# Nanobody edits against an antibiotic biosynthesis monooxygenase

The target is an antibiotic biosynthesis monooxygenase from Cytophagales, possibly a single domain of it.

Target sequence: MITRIVKMYFSEETAPLFLEIFEKHKVAIRNFPGCSHLQLVKEMDVPNCYCTVSRWDRQQSLENYRDSELFITVWRQVKPLFIRKTDAFSLEDFITVA

Starting nanobody, numbered sequentially rather than by an antibody scheme: QVQLVESGGGSVQAGGSLRLSCAASGSTSGIFVNGWYRQAPGKQRELVAAITSNGRTNYADFVKGRFTISRDNAKNTVYLQMNSLKPEDTAVYYCKALKRPYDDDYSPEEYWGQGTQVTVSS

Computed backbone of the complex, before any changes:
């Protein structure tokens, strides 16, 4: 199980435009093969900073998403809205406490 | 360096219309977002509308379909068409531009106009 974290930084002007794009595509992303979780969170104390938290059954499923027409269409719209380089990384399950 | 100059402000009766203009001059290549803000006396400056270089627009909730932001690329000018004006729209209106000097530069330059007064009387 892979957790993908993508942290994005927007201006006051561009954050609402990102939220519209996310709203339009969130269900398609959540239903992409291998995706079991999709959440959008806000960074506390950093204005207009949003982070997606997604979970994938395996690395190949995440790679298939990132190569997909869906991802390319969304990213082409979102990337021009950034005011700071994204922080993004993948995490592999290690120890889980129930 | 970018200079922004607002025009089109003035006094109007409630229900009236005004069209604000924001002319950009200087090194305007790389502007990727334009915005209109307003500030009433004793209030915080607030975003009214924004437009990206590819034409996507965003409006504050209080606009409620009354205002339209647009851009004329040939004139380097951004407009705010304000219809159905209300006394609560009375404020100084400022235009803003965000400029990205290079394609992979994530640290945009911020430019502001000097403002134009809009007064809406009952």
């Amino acid at each position: 199980m892979i957790t993908r974290i993508v942290k994005m930084y927007f201006s006051e002007e561009t954050a609402p435009l990102f939220l519209e794009i996310f709203e339009k595509h969130k269900v398609a992303i959540r239903n992409f093969p291998g995706c079991s979780h999709l959440q959008l969170v806000k960074e506390m104390d950093v204005p207009n900073c949003y982070c997606t938290v997604s979970r994938w059954d395996r690395q190949q499923s995440l790679e298939n998403y990132r190569d997909s027409e869906l991802f390319i269409t969304v990213w082409r719209q979102v990337k021009p809205l950034f005011i700071r380089k994204t922080d993004a990384f993948s995490l592999e399950d290690f120890i889980t406490v129930a | 360096q970018v200079q922004l100059v607002e025009s089109g402000g003035g006094s109007v009766q409630a229900g009236g219309s005004l069209r604000l203009s924001c002319a950009a001059s200087g090194s305007t290549s790389g502007i990727f977002v334009n915005g209109w803000y307003r500030q009433a006396p004793g209030k915080q400056r607030e975003l009214v509308a924004a437009i990206t270089s590819n034409g996507r627009t965003n409006y504050a909730d209080f606009v409620k379909g009354r205002f339209t932001i647009s851009r004329d690329n040939a004139k380097n000018t951004v407009y705010l068409q304000m219809n159905s004006l209300k006394p609560e729209d009375t404020a100084v209106y400022y235009c803003k531009a965000l400029k990205r000097p290079y394609d992979d530069d994530y640290s945009p330059e911020e430019y502001w106009g000097q403002g134009t007064q809009v007064t809406v009387s009952s």

All structures and effects of edits described here are computed predictions, not measurements.

## Design 1: Thr57Asn

Problem: What does Thr57Asn in CDR2 do to the starting binder?

Solution: The modelled interface is essentially unchanged. Both polar side chains only graze target Leu17 and Glu20, suggesting little is at stake. The starting binder remains the running best.

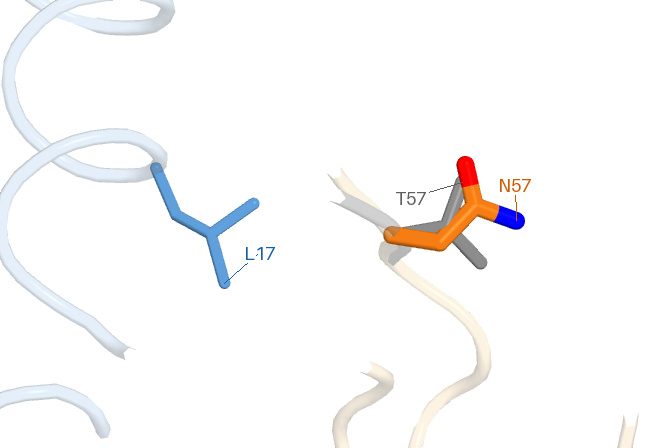
Thr57Asn beside target Leu17, with the old side chain gray, the new one orange and target residues blue. Here and below, any dashes link polar atoms that lie close in one sampled model; a bond that most other predictions lack is treated as absent in the text.

## Design 2: Thr52Gly and Tyr106Asp

Problem: How does Thr52Gly in CDR2 fare alongside Tyr106Asp in CDR3?

Solution: The pair gives a poorer predicted binder. Thr52 brushes target Leu17 and Leu81, while Tyr106 rests against target Phe82, Arg84 and Lys85. The variant has no reliable placement. Both edits remove packing surface, so neither can be singled out.

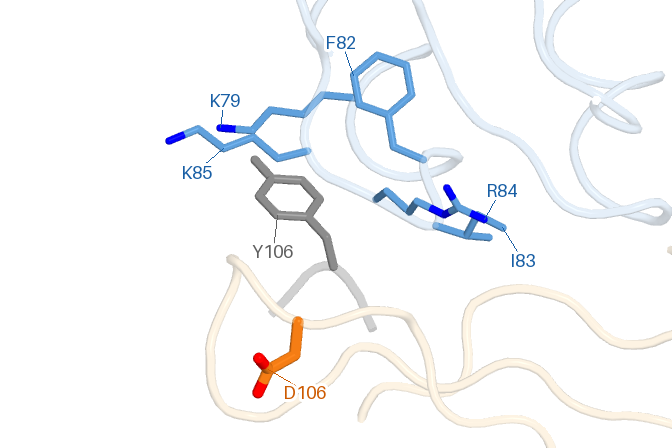
Tyr106Asp with target Phe82, Arg84 and Lys85.

## Design 3: Arg100His and Tyr106His

Problem: What follows from Arg100His and Tyr106His, both in CDR3?

Solution: The modelled interface deteriorates, and the binder's position becomes uncertain. Arg100 hydrogen-bonds to the backbone of target Pro80 and Phe82, which shorter histidine may not reach. Replacing Tyr106 could also contribute.

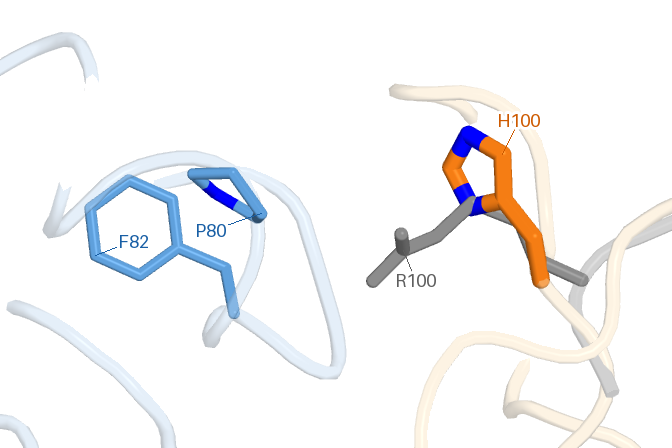
Arg100His with target Pro80 and Phe82.

## Design 4: Ala50Arg

Problem: How does Ala50Arg in CDR2 compare with the running best?

Solution: It is a poorer predicted binder, with no dependable pose. Ala50 sits against target Glu13. Arginine offers a complementary charge but probably lacks room, since binder Val33, Tyr37, Leu47 and Lys96 also surround that glutamate.

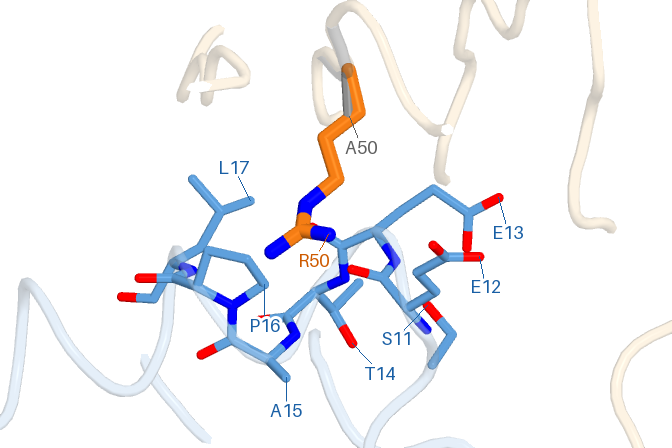
Ala50Arg laid onto the earlier pose, with target Glu13 and its neighbors.

## Design 5: Phe32Tyr and Tyr106Thr

Problem: What happens when Phe32Tyr in CDR1 accompanies Tyr106Thr in CDR3?

Solution: The modelled interface deteriorates, leaving no trustworthy pose. Phe32, which skims target Pro80 and Phe82, acquires a hydroxyl, while position 106 loses the ring lying along target Phe82, Arg84 and Lys85. Either edit could be responsible.

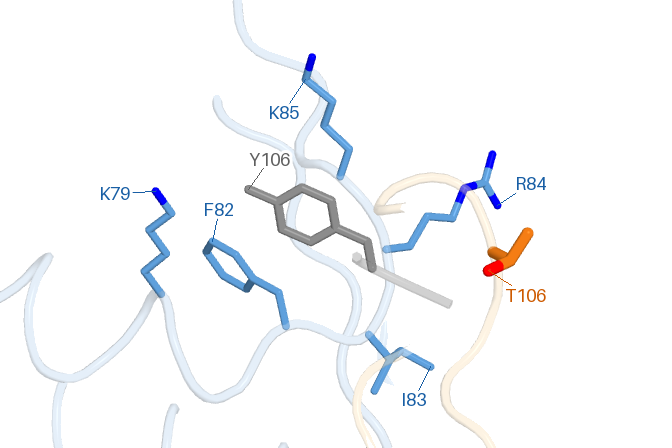
Tyr106Thr laid onto the earlier pose, with target Phe82, Arg84 and Lys85.

## Design 6: Asn58Gly

Problem: What is the effect of Asn58Gly in CDR2?

Solution: A poorer predicted binder results, with uncertain docking. Asn58 nestles against Pro16 and Leu17 on a target helix. Glycine has no side chain to cover them and may also loosen the binder's backbone.

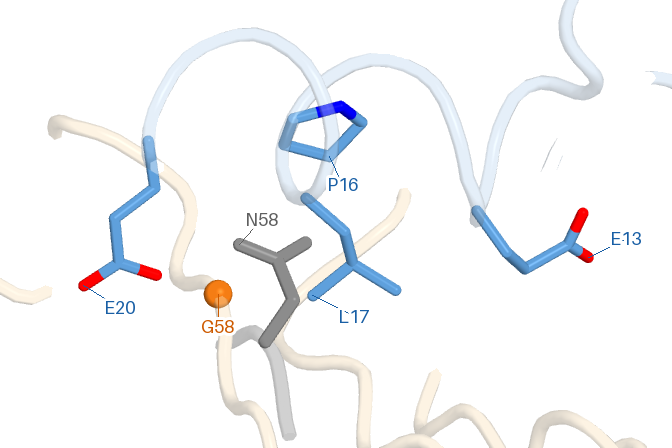
Asn58Gly with target Pro16 and Leu17.

## Design 7: Thr57Asp and Asn58Asp

Problem: How do Thr57Asp and Asn58Asp fare together in CDR2?

Solution: The modelled interface deteriorates, and no convincing pose emerges. The original residues lie by target Pro16, Leu17 and Glu20. Negative charges plausibly suit neither the nonpolar patch nor the glutamate, though the edits' effects cannot be separated.

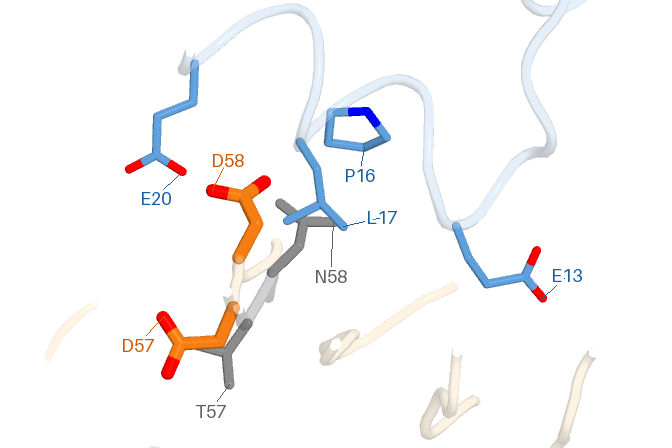
Thr57Asp and Asn58Asp with target Glu13, Pro16, Leu17 and Glu20.

## Design 8: Arg100Tyr

Problem: What does Arg100Tyr do in CDR3?

Solution: This is a poorer predicted binder, and it cannot be placed reliably. Tyrosine probably cannot reproduce arginine's hydrogen bonds to the backbone of target Pro80 and Phe82.

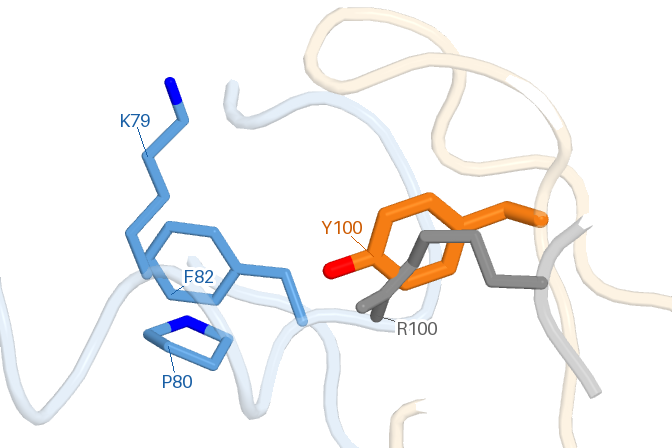
Arg100Tyr with target Lys79, Pro80 and Phe82.

## Design 9: Asn34Thr and Asp105Thr

Problem: What comes of Asn34Thr in CDR1 with Asp105Thr in CDR3?

Solution: The modelled interface improves, and both edits enter the running best. Neither original residue contacts the target consistently, nor does Thr34. Thr105 grazes target Lys85, and binder Val33 gains packing against target Thr14. The benefit may come indirectly through loop shape, and neither edit can claim it alone.

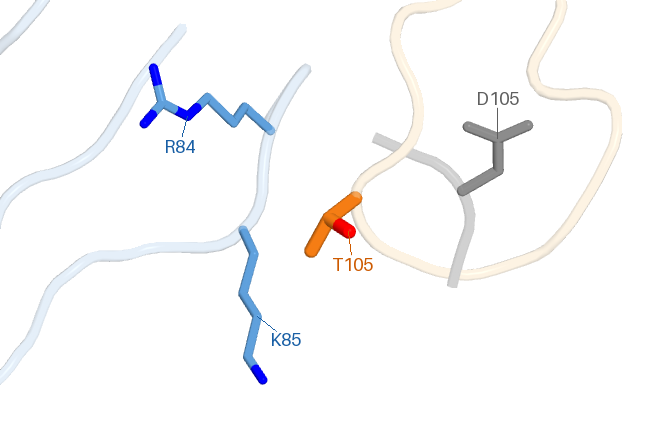
Asp105Thr with target Arg84 and Lys85, the old binder laid onto the new pose.

## Design 10: Phe32Gln

Problem: How does the running best respond to Phe32Gln in CDR1?

Solution: It becomes a far poorer predicted binder, without a credible pose. Phe32 only lightly touches target Thr14, Pro80 and Ile83, so direct contacts hardly explain the size of the loss. Its ring may support the binder's loops in a way polar glutamine cannot.

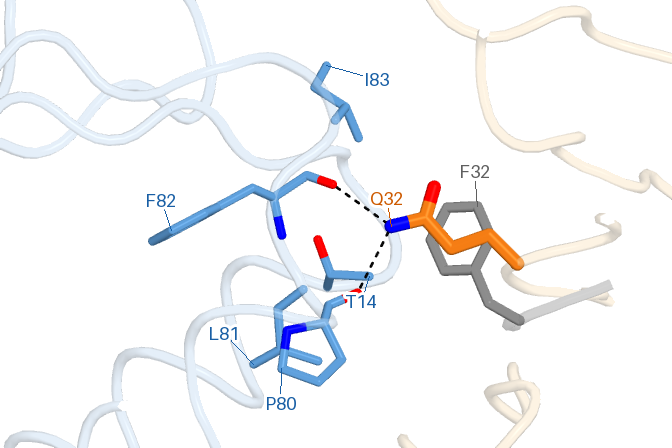
Phe32Gln with target Thr14, Pro80 and Ile83.

## Design 11: Thr52Ile

Problem: What does Thr52Ile in CDR2 change?

Solution: It makes a better predicted binder and is carried forward. Threonine merely brushes target Leu17 and Leu81, whereas isoleucine packs against both, suggesting that this patch prefers a larger nonpolar partner. Binder Asn54 also settles against target Pro80, and binder Asp104 gains a backbone-to-backbone hydrogen bond with target Lys85. The Val33 contact with target Thr14 is lost.

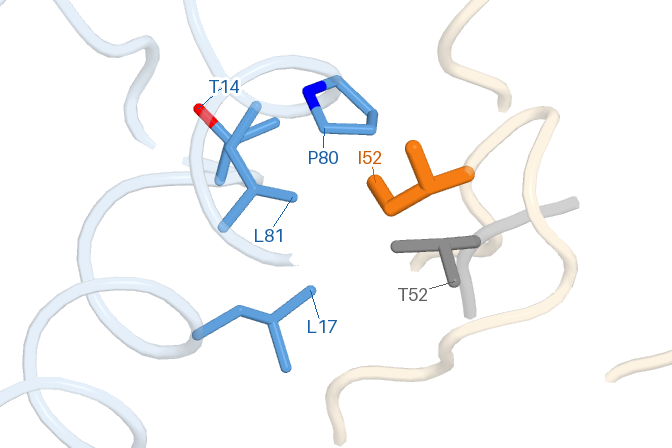
Thr52Ile with target Leu17 and Leu81.

## Design 12: Arg56Thr and Thr105Tyr

Problem: How does Arg56Thr in CDR2 fare with Thr105Tyr in CDR3?

Solution: The modelled interface deteriorates. Arg56 lies against target Ile21 and hydrogen-bonds to target Gln77, while shorter threonine packs against target Leu17 instead. Either residue at 105 just grazes target Arg84. Binder Asp104 loses its backbone bond, and binder Leu47 its packing on target Glu12. Which edit causes the decline is unresolved.

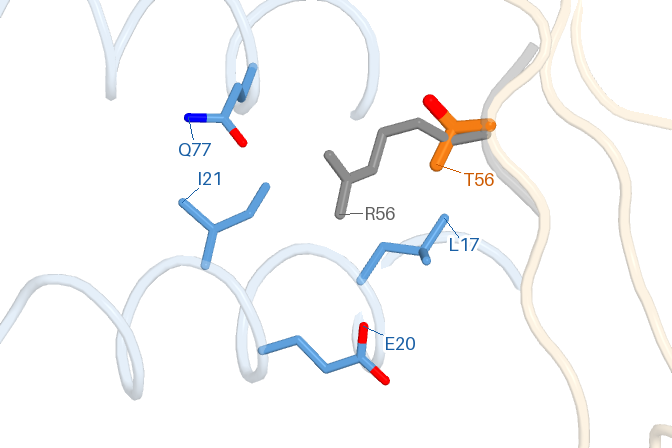
Arg56Thr with target Leu17, Ile21 and Gln77.

## Design 13: Tyr106Leu

Problem: What is the effect of Tyr106Leu in CDR3?

Solution: The modelled interface holds steady, and the edit is not kept. In the running best, Tyr106 only skims target Ile83 and Arg84, as does leucine. The aromatic ring appears dispensable in this setting.

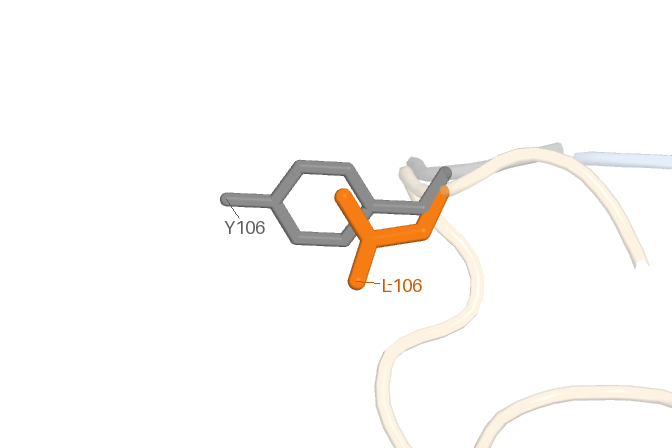
Tyr106Leu, with no target residue close enough to be drawn.

## Design 14: Arg56Leu

Problem: How does Arg56Leu in CDR2 compare?

Solution: It is a comparable predicted binder, so Arg56 stays. Leucine trades the packing on target Ile21 and the hydrogen bond to target Gln77 for glancing contacts with target Leu17, Gln77 and Leu81. That bond therefore seems nonessential.

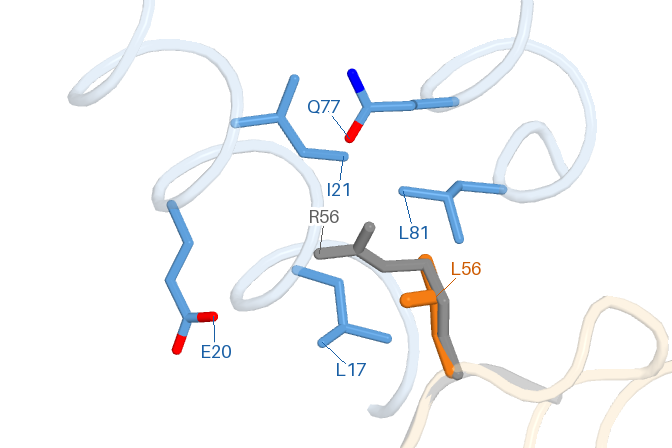
Arg56Leu with target Leu17, Ile21, Gln77 and Leu81.

## Design 15: Asn54Asp

Problem: What follows from Asn54Asp in CDR2?

Solution: The modelled interface improves, making this the running best. Asn54 packs against target Pro80, which aspartate only brushes. Binder Arg56 leaves target Ile21, packs against target Leu81 and switches its hydrogen bond to the backbone of target Gln77. Binder Ile52 loses its packing on Leu81. The new charge may help orient Arg56, but the contacts do not clearly explain the gain.

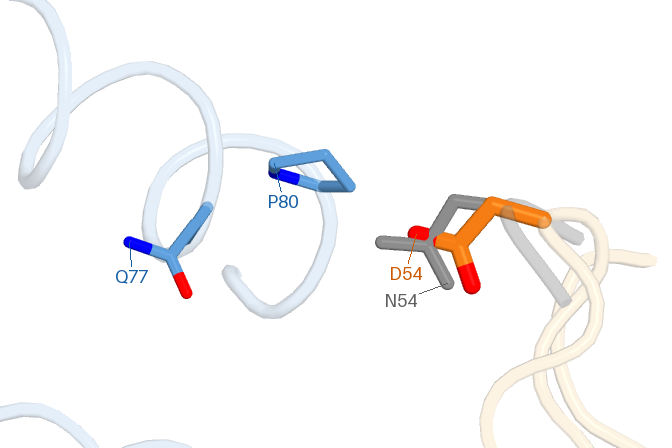
Asn54Asp with target Gln77 and Pro80.

## Design 16: Arg100Tyr

Problem: What does Arg100Tyr in CDR3 do to the current running best?

Solution: The result is a far poorer predicted binder. Arginine's hydrogen bonds to the backbone of target Pro80 and Phe82 give way to a faint contact with Phe82. Binder Asp104 also loses its bond to target Lys85, suggesting that Arg100 anchors CDR3 along this target loop.

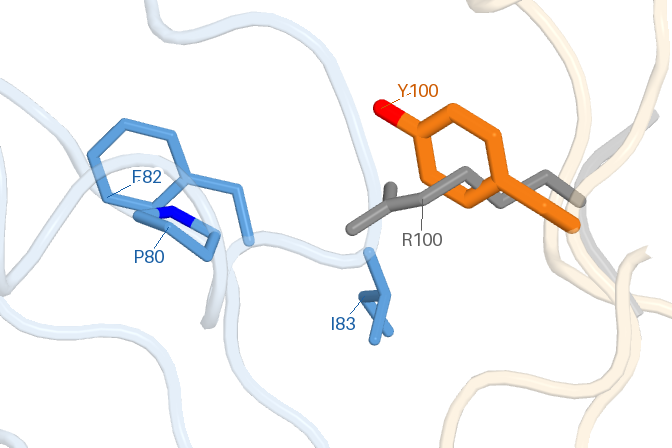
Arg100Tyr with target Pro80, Phe82 and Ile83.

## Design 17: Asn58Phe and Pro108Ile

Problem: What happens with Asn58Phe in CDR2 and Pro108Ile in CDR3?

Solution: The modelled interface deteriorates. Phe58 still covers target Pro16 and Leu17 but lacks asparagine's hydrogen bond to the target Glu13 backbone. Ile108, like proline, rests on target Ile83. Binder Tyr106 gains packing on target Arg84 and Lys85, while Asp104 loses its backbone bond. The lost bonds may outweigh the added packing, though neither edit is tested alone.

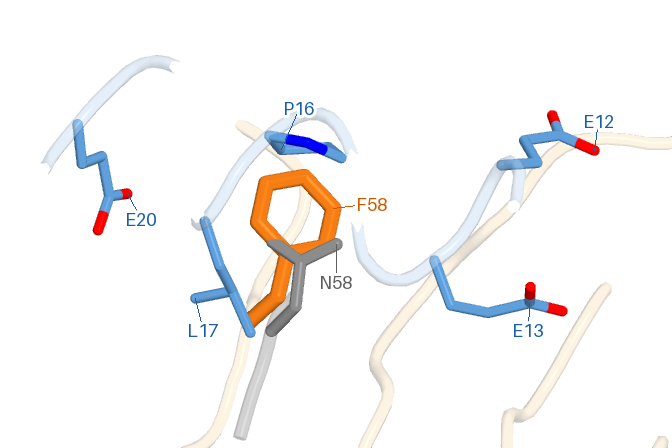
Asn58Phe with target Glu13, Pro16 and Leu17.

## The overall best

Design 15 carries Asn34Thr, Thr52Ile, Asn54Asp and Asp105Thr. It is a far better predicted binder than the start, and its interface is modelled with confidence.

Final sequence: QVQLVESGGGSVQAGGSLRLSCAASGSTSGIFVTGWYRQAPGKQRELVAAIISDGRTNYADFVKGRFTISRDNAKNTVYLQMNSLKPEDTAVYYCKALKRPYDDTYSPEEYWGQGTQVTVSS

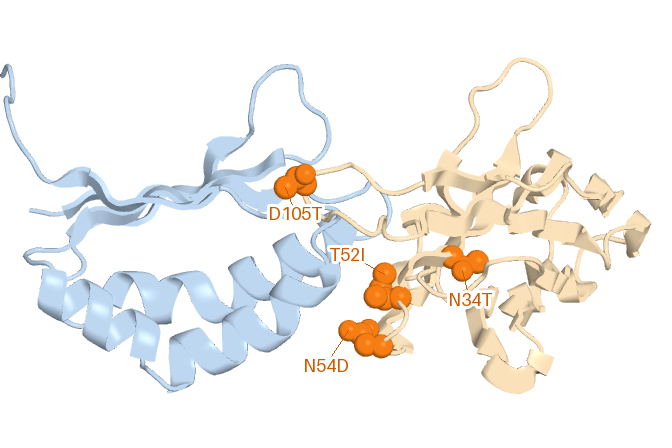
The final complex, with the target pale blue, the binder pale orange and side chains that differ from the start as orange spheres.

## What this target wants

The predictions favor enclosing target Glu13 with binder Val33, Leu47 and a small Ala50, with Tyr37 supplying hydrogen bonds and Lys96 a salt bridge. Of these, only position 50 is tested.

Along the target's helices, they favor nonpolar Ile52 against Leu17, and Asn58, which combines packing with a backbone hydrogen bond. Aspartate is preferred to asparagine at binder position 54. Along the target's Pro80 to Lys85 stretch, binder Arg100 and the Asp104 backbone provide hydrogen bonds, while Phe32 and Pro108 cover target Ile83. Thr34 and Thr105 are favored as a pair.

Binder positions 56 and 106 tolerate leucine, and 57 tolerates asparagine. The predictions argue against arginine at 50, glycine at 58 and, above all, glutamine at 32 or tyrosine at 100.